# Shaping a nanobody against a bacterial peroxiredoxin

The surface this nanobody covers lies on a bacterial thioredoxin-dependent peroxiredoxin. It consists of two strands joined by a tyrosine-bearing loop, and a neighbouring loop that runs into a helix. Every structure and binding outcome here is computed, not measured.

Target sequence: MEGKKAPTFTTIDQHGNQVSLADLQGKQVLLYFYPKDMTSGCTVEANGFEDLYDKFKKMNTEILAVSRDSQTSHQKFCEKEGLTFPILVDEDGSITETYGVWKEKSMYGKKYMGISRESFLIDESGVIIKHWDTVKPANHPQEVLDYLKELK

Starting nanobody: QVQLVESGGGLVQAGDSLRLSCAASGLDFDDVALGWFRQAPGREREFVASISDYGYIMYGTDSVKGRFAISRDNAKNTMYLQMNSLKPEDTAVYYCAAEEELRPGVYTVYWGQGTQVTVSS

The predicted pose of the binder on its target:
């Protein structure tokens, strides 16, 4: 997907505010996908992005997180962890499917569907300029920030 | 070195509850799928329950589903199996397991030494 226009979407965040990717032209967007609210790896990743959020904003970069959890679940997750960036609702799965992150997973040889932990950096014109298809939650927020610094 | 240590087994009466614990060291606990397996005398090791690195849960049979609950506490590097409404057929050695993906599609499984659960009628 690198070099292609990011598929647009309109949804709500944890507070019920409408968020449209098209309205964010003029900013860079770090769009990241995570499997489920309130779980260890997802919490580590979200806290890492929150800790660095002021630095991202100074670099004209918005952070958007996506899972298939409900608005109510996202609200509880944000309240518990003190998260302030938008966490987007994708209950119908359309965003996660369009971005190709709804994938077959395995656990002890048993198959199930889940969200792959992946991230997309979208430039000011809405083009995907970097795709991380293998994310380690603890390292990733700093990894993205370092990448942004190298672009300058 | 990876170590998985089960505890909480014992002898109980039918209808009782037990909680098994599995303490892990020597691995990145946040990155592994965890599971419980059991083996009764003269039988093959049987899948009981598993929980993914992010909390997706699977159970082995309908008789276990609804009576047993798997959970993980990553802050304590510990997995649990809450076993309710125990039956004599639940008697087995219970093993905890951790599954690590070494590279895409390639997995290794680490095993504990097991804890005995005996349910008398």
């Amino acid at each position: 997907m690198e070099g292609k226009k990011a598929p647009t979407f309109t949804t709500i965040d944890q507070h019920g505010n409408q968020v449209s990717l098209a309205d964010l032209q003029g900013k860079q967007v770090l769009l990241y996908f995570y499997p489920k609210d309130m779980t260890s790896g997802c919490t580590v990743e979200a806290n890492g992005f929150e800790d660095l959020y002021d630095k991202f904003k100074k670099m004209n970069t918005e952070i958007l997180a996506v899972s298939r959890d409900s608005q109510t679940s996202h609200q509880k997750f944000c309240e518990k962890e003190g998260l302030t960036f938008p966490i987007l609702v994708d209950e119908d799965g359309s965003i996660t499917e369009t971005y190709g992150v709804w994938k077959e997973k395995s656990m002890y040889g048993k198959k199930y569907m889940g969200i792959s932990r992946e991230s997309f950096l979208i430039d000011e014109s809405g083009v995907i300029i970097k795709h991380w298809d293998t994310v380690k939650p603890a390292n990733h927020p700093q990894e993205v920030l370092d990448y942004l610094k190298e672009l300058k | 070195q990876v170590q998985l240590v089960e505890s909480g087994g014992g002898l109980v009466q039918a209808g009782d509850s037990l909680r098994l614990s599995c303490a892990a060291s020597g691995l990145d606990f946040d990155d592994v799928a965890l599971g419980w397996f059991r083996q009764a005398p003269g039988r093959e090791r049987e899948f009981v329950a598993s929980i993914s690195d992010y909390g997706y849960i699977m159970y082995g049979t309908d008789s276990v589903k609804g009576r047993f609950a798997i959970s993980r506490d990553n802050a304590k590097n510990t997995m649990y199996l809450q076993m309710n409404s125990l039956k004599p057929e639940d008697t087995a050695v219970y093993y905890c397991a951790a599954e690590e993906e070494l590279r895409p599609g390639v997995y290794t499984v680490y095993w504990g030494q097991g804890t005995q659960v005996t349910v008398s009628s």

Numbering runs sequentially along each chain, without an antibody scheme. Changes are always in the binder, and each candidate is built from and compared with the reference, the best design so far.

## 1. Positions 58 and 98

Q: Binder Met58 in CDR2 rests against target Met107 and Lys110, while Ala98 in CDR3 grazes target Tyr108. Is changing methionine 58 to glutamate and alanine 98 to methionine expected to enhance or reduce affinity?

A: It is expected to reduce it, and no reliable complex emerges. Glutamate may suit the greasy contact poorly, or methionine may crowd position 98.

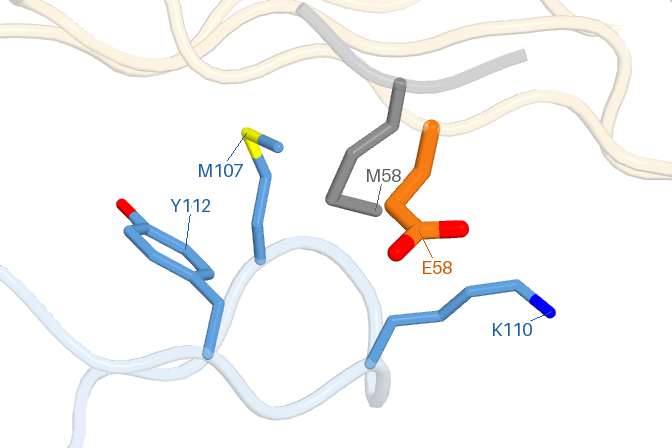
Methionine 58 to glutamate near target Met107, Lys110 and Tyr112, with the old side chain gray, the new one orange and target residues blue. Dashes in these pictures mark polar contacts in a single prediction; the text goes by what most predictions agree on, which may be fewer bonds.

## 2. Positions 50 and 54

Q: In CDR2, Ser50 sits against target Met107 and Tyr108. Tyr54 contacts target Pro35 and Lys105 and makes a backbone hydrogen bond to Thr39. With serine 50 to asparagine and tyrosine 54 to valine, would binding strengthen?

A: No, it is predicted to weaken sharply, with no dependable pose. Asparagine may need more room than serine, and valine offers neither reach nor a polar tip.

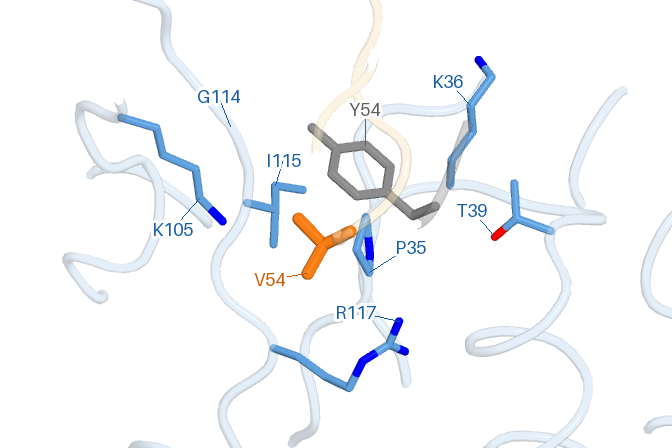
Tyrosine 54 to valine near target Pro35, Thr39 and Lys105.

## 3. Positions 34 and 56

Q: Leu34 in CDR1 brushes target Tyr108, and Tyr56 in CDR2 lies on target Tyr112. If we change leucine 34 to phenylalanine and tyrosine 56 to serine, do we lose affinity?

A: Yes, predicted affinity falls steeply and the pose becomes uncertain. Losing the ring against Tyr112 is a plausible cause, though phenylalanine may contribute.

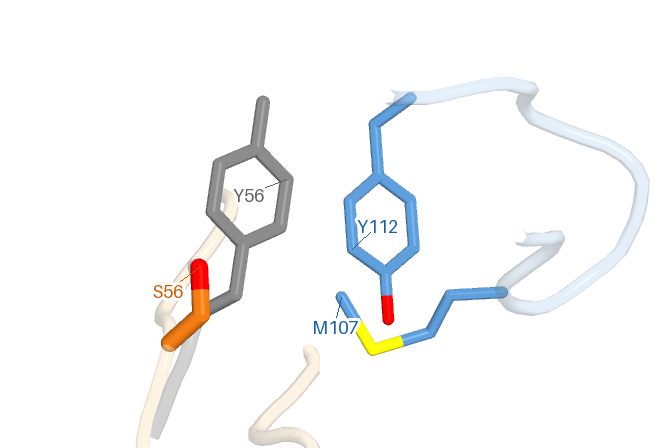
Tyrosine 56 to serine near target Met107 and Tyr112.

## 4. Positions 34, 50 and 107

Q: Leu34 and Ser50 adjoin target Tyr108, and the binder's Tyr107, in CDR3, skims target Ser106. Tighter or looser binding after leucine 34 to phenylalanine, serine 50 to arginine and tyrosine 107 to glutamate?

A: Much looser, by prediction, with no credible arrangement. Long, charged arginine in a small serine's place is one suspect among the three.

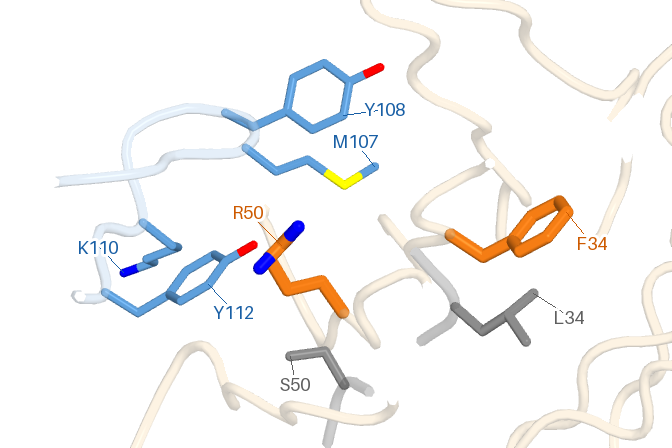
Serine 50 to arginine and leucine 34 to phenylalanine near target Met107, Tyr108 and Lys110.

## 5. Positions 34 and 107

Q: Binder Leu34 and Tyr107 only lightly touch target Tyr108 and Ser106, respectively. Would leucine 34 to tryptophan and tyrosine 107 to lysine tighten or loosen the grip?

A: Tighten it, the prediction says, so this becomes the reference. Lys107 hydrogen-bonds to the side chain and backbone of target Ser106, while Trp34 still just grazes Tyr108. Lysine's flexible reach and donor tip probably help, but neither change is tested alone.

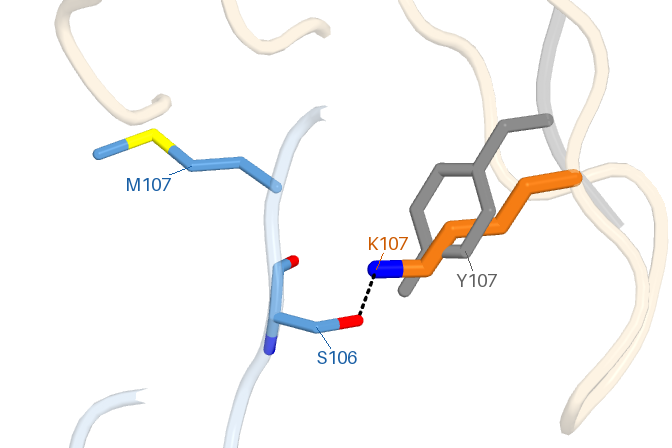
Tyrosine 107 to lysine near target Ser106 and Met107.

## 6. Positions 34, 52 and 53

Q: Trp34 brushes target Tyr108. In CDR2, Ser52 presses on target Met107 and Asp53 has no lasting contact. Does a candidate with tryptophan 34 to leucine, serine 52 to threonine and aspartate 53 to glutamate retain less affinity than the reference?

A: Yes, far less is predicted, without a trustworthy pose. The starting design accommodates leucine 34, so suspicion falls more on CDR2, where threonine's extra methyl may crowd Met107.

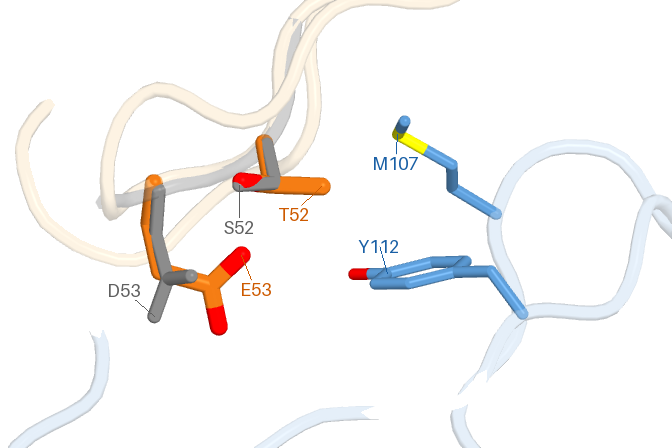
Serine 52 to threonine and aspartate 53 to glutamate, overlaid on the earlier design's pose, with target Met107 and Tyr112.

## 7. Positions 50 and 98

Q: Ser50 meets target Met107 and Tyr108, and Ala98 just reaches Tyr108. Should serine 50 to arginine with alanine 98 to glycine enhance or reduce affinity?

A: A large reduction is expected, and the binder finds no convincing placement. Arginine again may not fit, and glycine could slacken the base of CDR3.

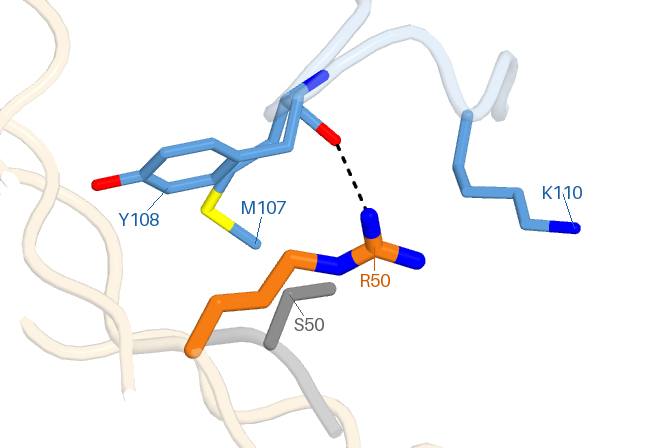
Serine 50 to arginine near target Met107, Tyr108 and Lys110.

## 8. Positions 55 and 58

Q: Gly55 in CDR2 has no regular target contact, while Met58 lies against target Met107 and Lys110. With glycine 55 to leucine and methionine 58 to leucine, would binding strengthen?

A: Yes, it is predicted to strengthen, and both changes enter the reference. Leu55 packs against target Thr39, and Leu58 adds Tyr112 to methionine's partners, although binder Tyr56 leaves target Met107. The added nonpolar contact likely outweighs that loss.

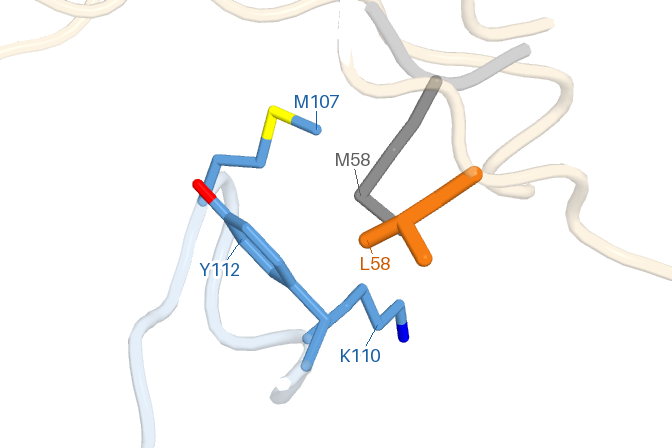
Methionine 58 to leucine near target Met107, Lys110 and Tyr112.

## 9. Positions 30 and 50

Q: Asp30 in CDR1 leans on target Ser40, and Ser50 on target Met107 and Tyr108. If we change aspartate 30 to threonine and serine 50 to arginine, do we lose affinity?

A: Yes, computed affinity drops heavily, leaving no reliable pose. Arginine 50 has now fared badly with three different sets of partners, which suggests it is the shared problem.

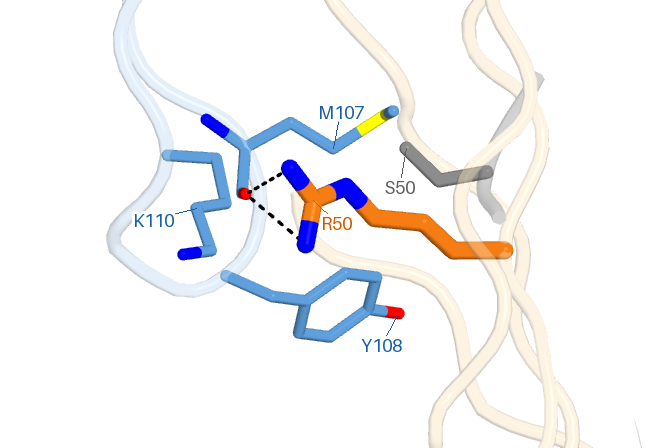
Serine 50 to arginine beside target Met107, Tyr108 and Lys110.

## 10. Positions 53 and 58

Q: Asp53 now grazes target Thr39, and Leu58 covers target Met107, Lys110 and Tyr112. Tighter or looser after aspartate 53 to tyrosine and leucine 58 to methionine?

A: Looser, as modelled. Met58 keeps leucine's partners, Tyr53 merely brushes target Thr39 and Arg117, and binder Tyr56 regains Met107. These contacts do not explain the decline.

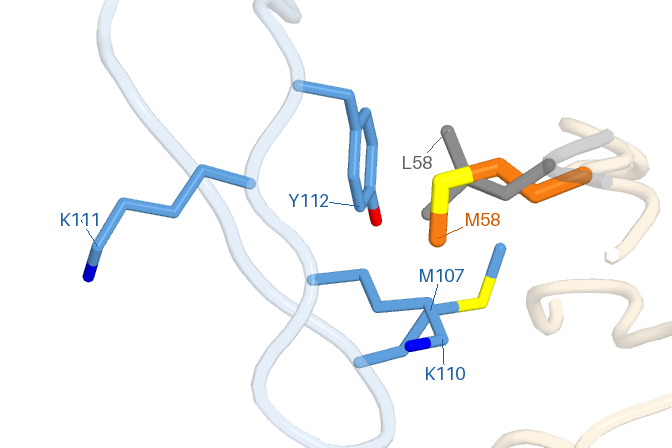
Leucine 58 to methionine near target Met107, Lys110 and Tyr112.

## 11. Positions 53, 56 and 58

Q: Asp53 skims target Thr39, while Tyr56 and Leu58 both contact target Tyr112. Would aspartate 53 to asparagine, tyrosine 56 to histidine and leucine 58 to methionine tighten or loosen the grip?

A: A tighter grip is predicted, and all three changes carry forward. Each keeps its predecessor's contacts, but binder Tyr54 gives up its packing and hydrogen bond with target Tyr112, instead touching Cys42 and hydrogen-bonding to Arg117. Candidate 10 also has Met58, so the difference between them lies at 53 and 56. Perhaps a smaller ring or a neutral amide lets Tyr54 settle differently.

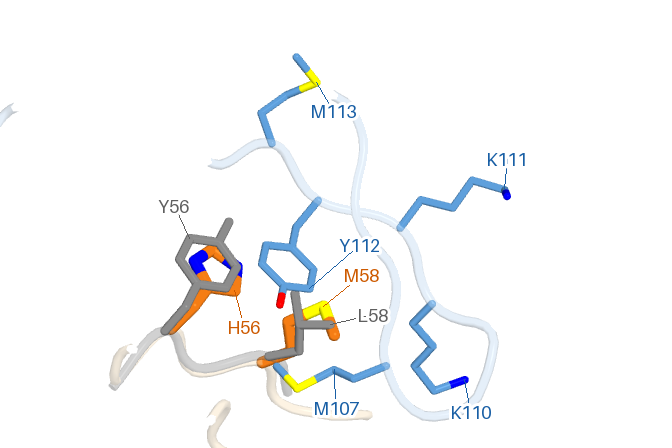
Leucine 58 to methionine and tyrosine 56 to histidine near target Met107, Lys110 and Tyr112.

## 12. Positions 50 and 51

Q: Ser50 nestles against target Met107 and Tyr108, and neighbouring Ile51 hardly reaches Met107. Does serine 50 to valine with isoleucine 51 to tyrosine leave less affinity than the reference has?

A: Yes, much less is expected, and the pose is unresolved. Even valine may be too large at 50, though bulky tyrosine could also distort CDR2.

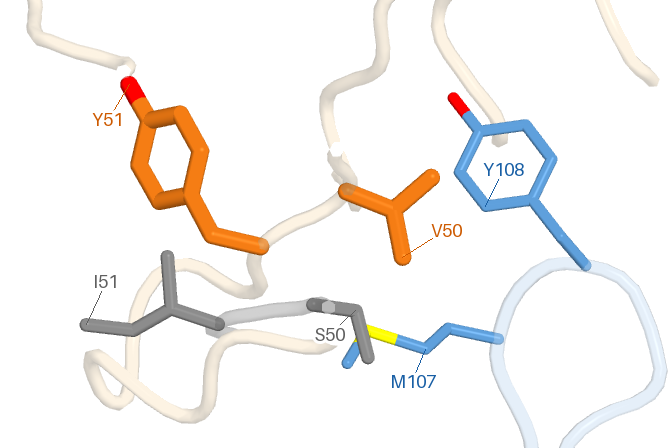
Serine 50 to valine and isoleucine 51 to tyrosine near target Met107 and Tyr108.

## 13. Positions 30 and 98

Q: Asp30 now hydrogen-bonds to target Ser40, and Ala98 makes a backbone hydrogen bond to target Tyr108. Is aspartate 30 to threonine with alanine 98 to aspartate expected to enhance or reduce affinity?

A: It is expected to reduce it. Both hydrogen bonds disappear, leaving only glancing contacts. Threonine may lack the reach for Ser40, and aspartate may disturb the backbone beside Tyr108.

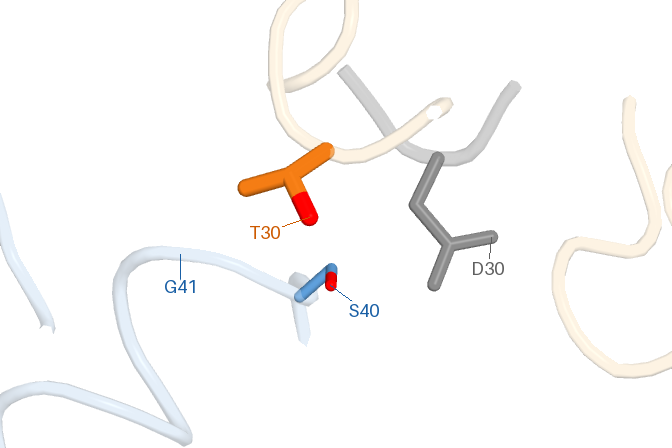
Aspartate 30 to threonine near target Ser40 and Gly41.

## 14. Positions 33 and 54

Q: Ala33 in CDR1 touches target Met107 and makes a backbone hydrogen bond to Tyr108. Tyr54 contacts target Pro35, Lys36, Thr39 and Cys42 and hydrogen-bonds to Arg117. With alanine 33 to leucine and tyrosine 54 to asparagine, would binding strengthen?

A: No, predicted binding stays about the same, and the reference stands. Leu33 preserves alanine's contacts. Asn54 keeps Pro35 and hydrogen-bonds to Thr39, but loses the rest. That bond, or leucine's larger surface, may compensate for the missing ring.

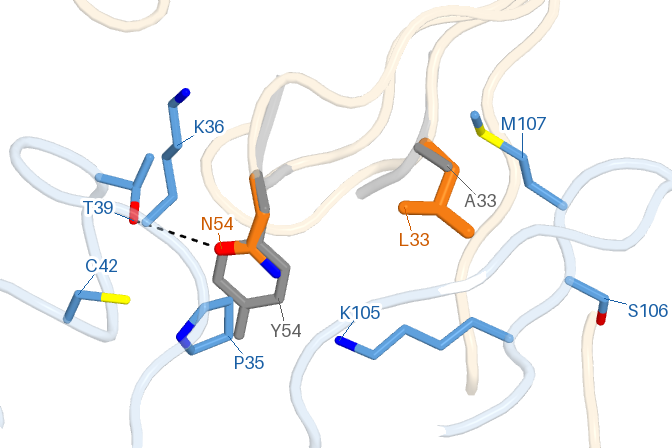
Tyrosine 54 to asparagine and alanine 33 to leucine near target Pro35, Thr39 and Met107.

## 15. Positions 52 and 54

Q: Ser52 abuts target Met107, and Tyr54 lies by target Pro35 and Cys42, hydrogen-bonded to Arg117. If we change serine 52 to alanine and tyrosine 54 to phenylalanine, do we lose affinity?

A: Yes, a large loss is predicted, with no secure pose. Each change removes a hydroxyl. Phenylalanine cannot hydrogen-bond as tyrosine or asparagine does, and serine's hydroxyl may help shape CDR2. Either could matter.

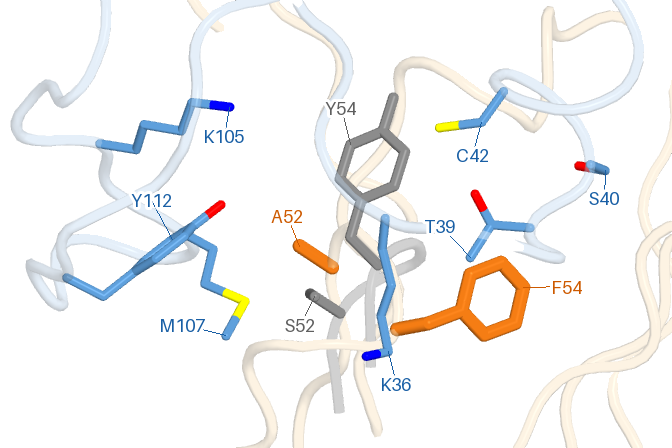
Tyrosine 54 to phenylalanine and serine 52 to alanine near target Thr39, Cys42 and Met107.

## What the target asks of a binder

Candidate 11 is the best overall, with a confidently modelled interface and far better predicted binding than the start. It carries Trp34, Asn53, Leu55, His56 and Lys107, with methionine restored at 58.

Final nanobody: QVQLVESGGGLVQAGDSLRLSCAASGLDFDDVAWGWFRQAPGREREFVASISNYLHIMYGTDSVKGRFAISRDNAKNTMYLQMNSLKPEDTAVYYCAAEEELRPGVKTVYWGQGTQVTVSS

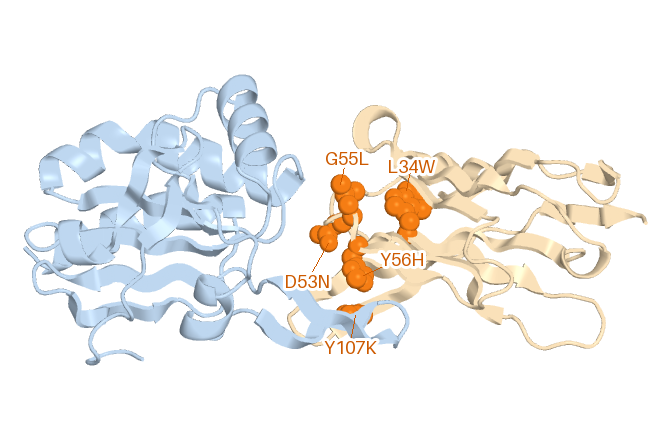
The final complex, with the target pale blue, the binder pale orange and side chains that differ from the start as orange spheres.

Target Met107 and Tyr108 anchor the interface. Binder residues 33, 35 and 97 to 99 hold Tyr108 through backbone hydrogen bonds, while Phe37 and Val109 pack against it. Around this centre, the predictions favor small serines at binder positions 50 and 52, and alanine at 98.

Further out, they favor methionine or leucine at 58 alongside Phe47 against target Lys110, a ring at 56 against target Tyr112, and leucine at 55 against target Thr39. The preferred polar partners are Asp30 for target Ser40, Lys107 for target Ser106, and a hydrogen-bonding side chain at 54, either tyrosine or asparagine.

The predictions discourage larger residues at 50, especially arginine, along with glutamate at 58, purely nonpolar residues at 54, and the replacements tried at 52 and 98. Because every candidate combines changes, each single-position preference remains an inference.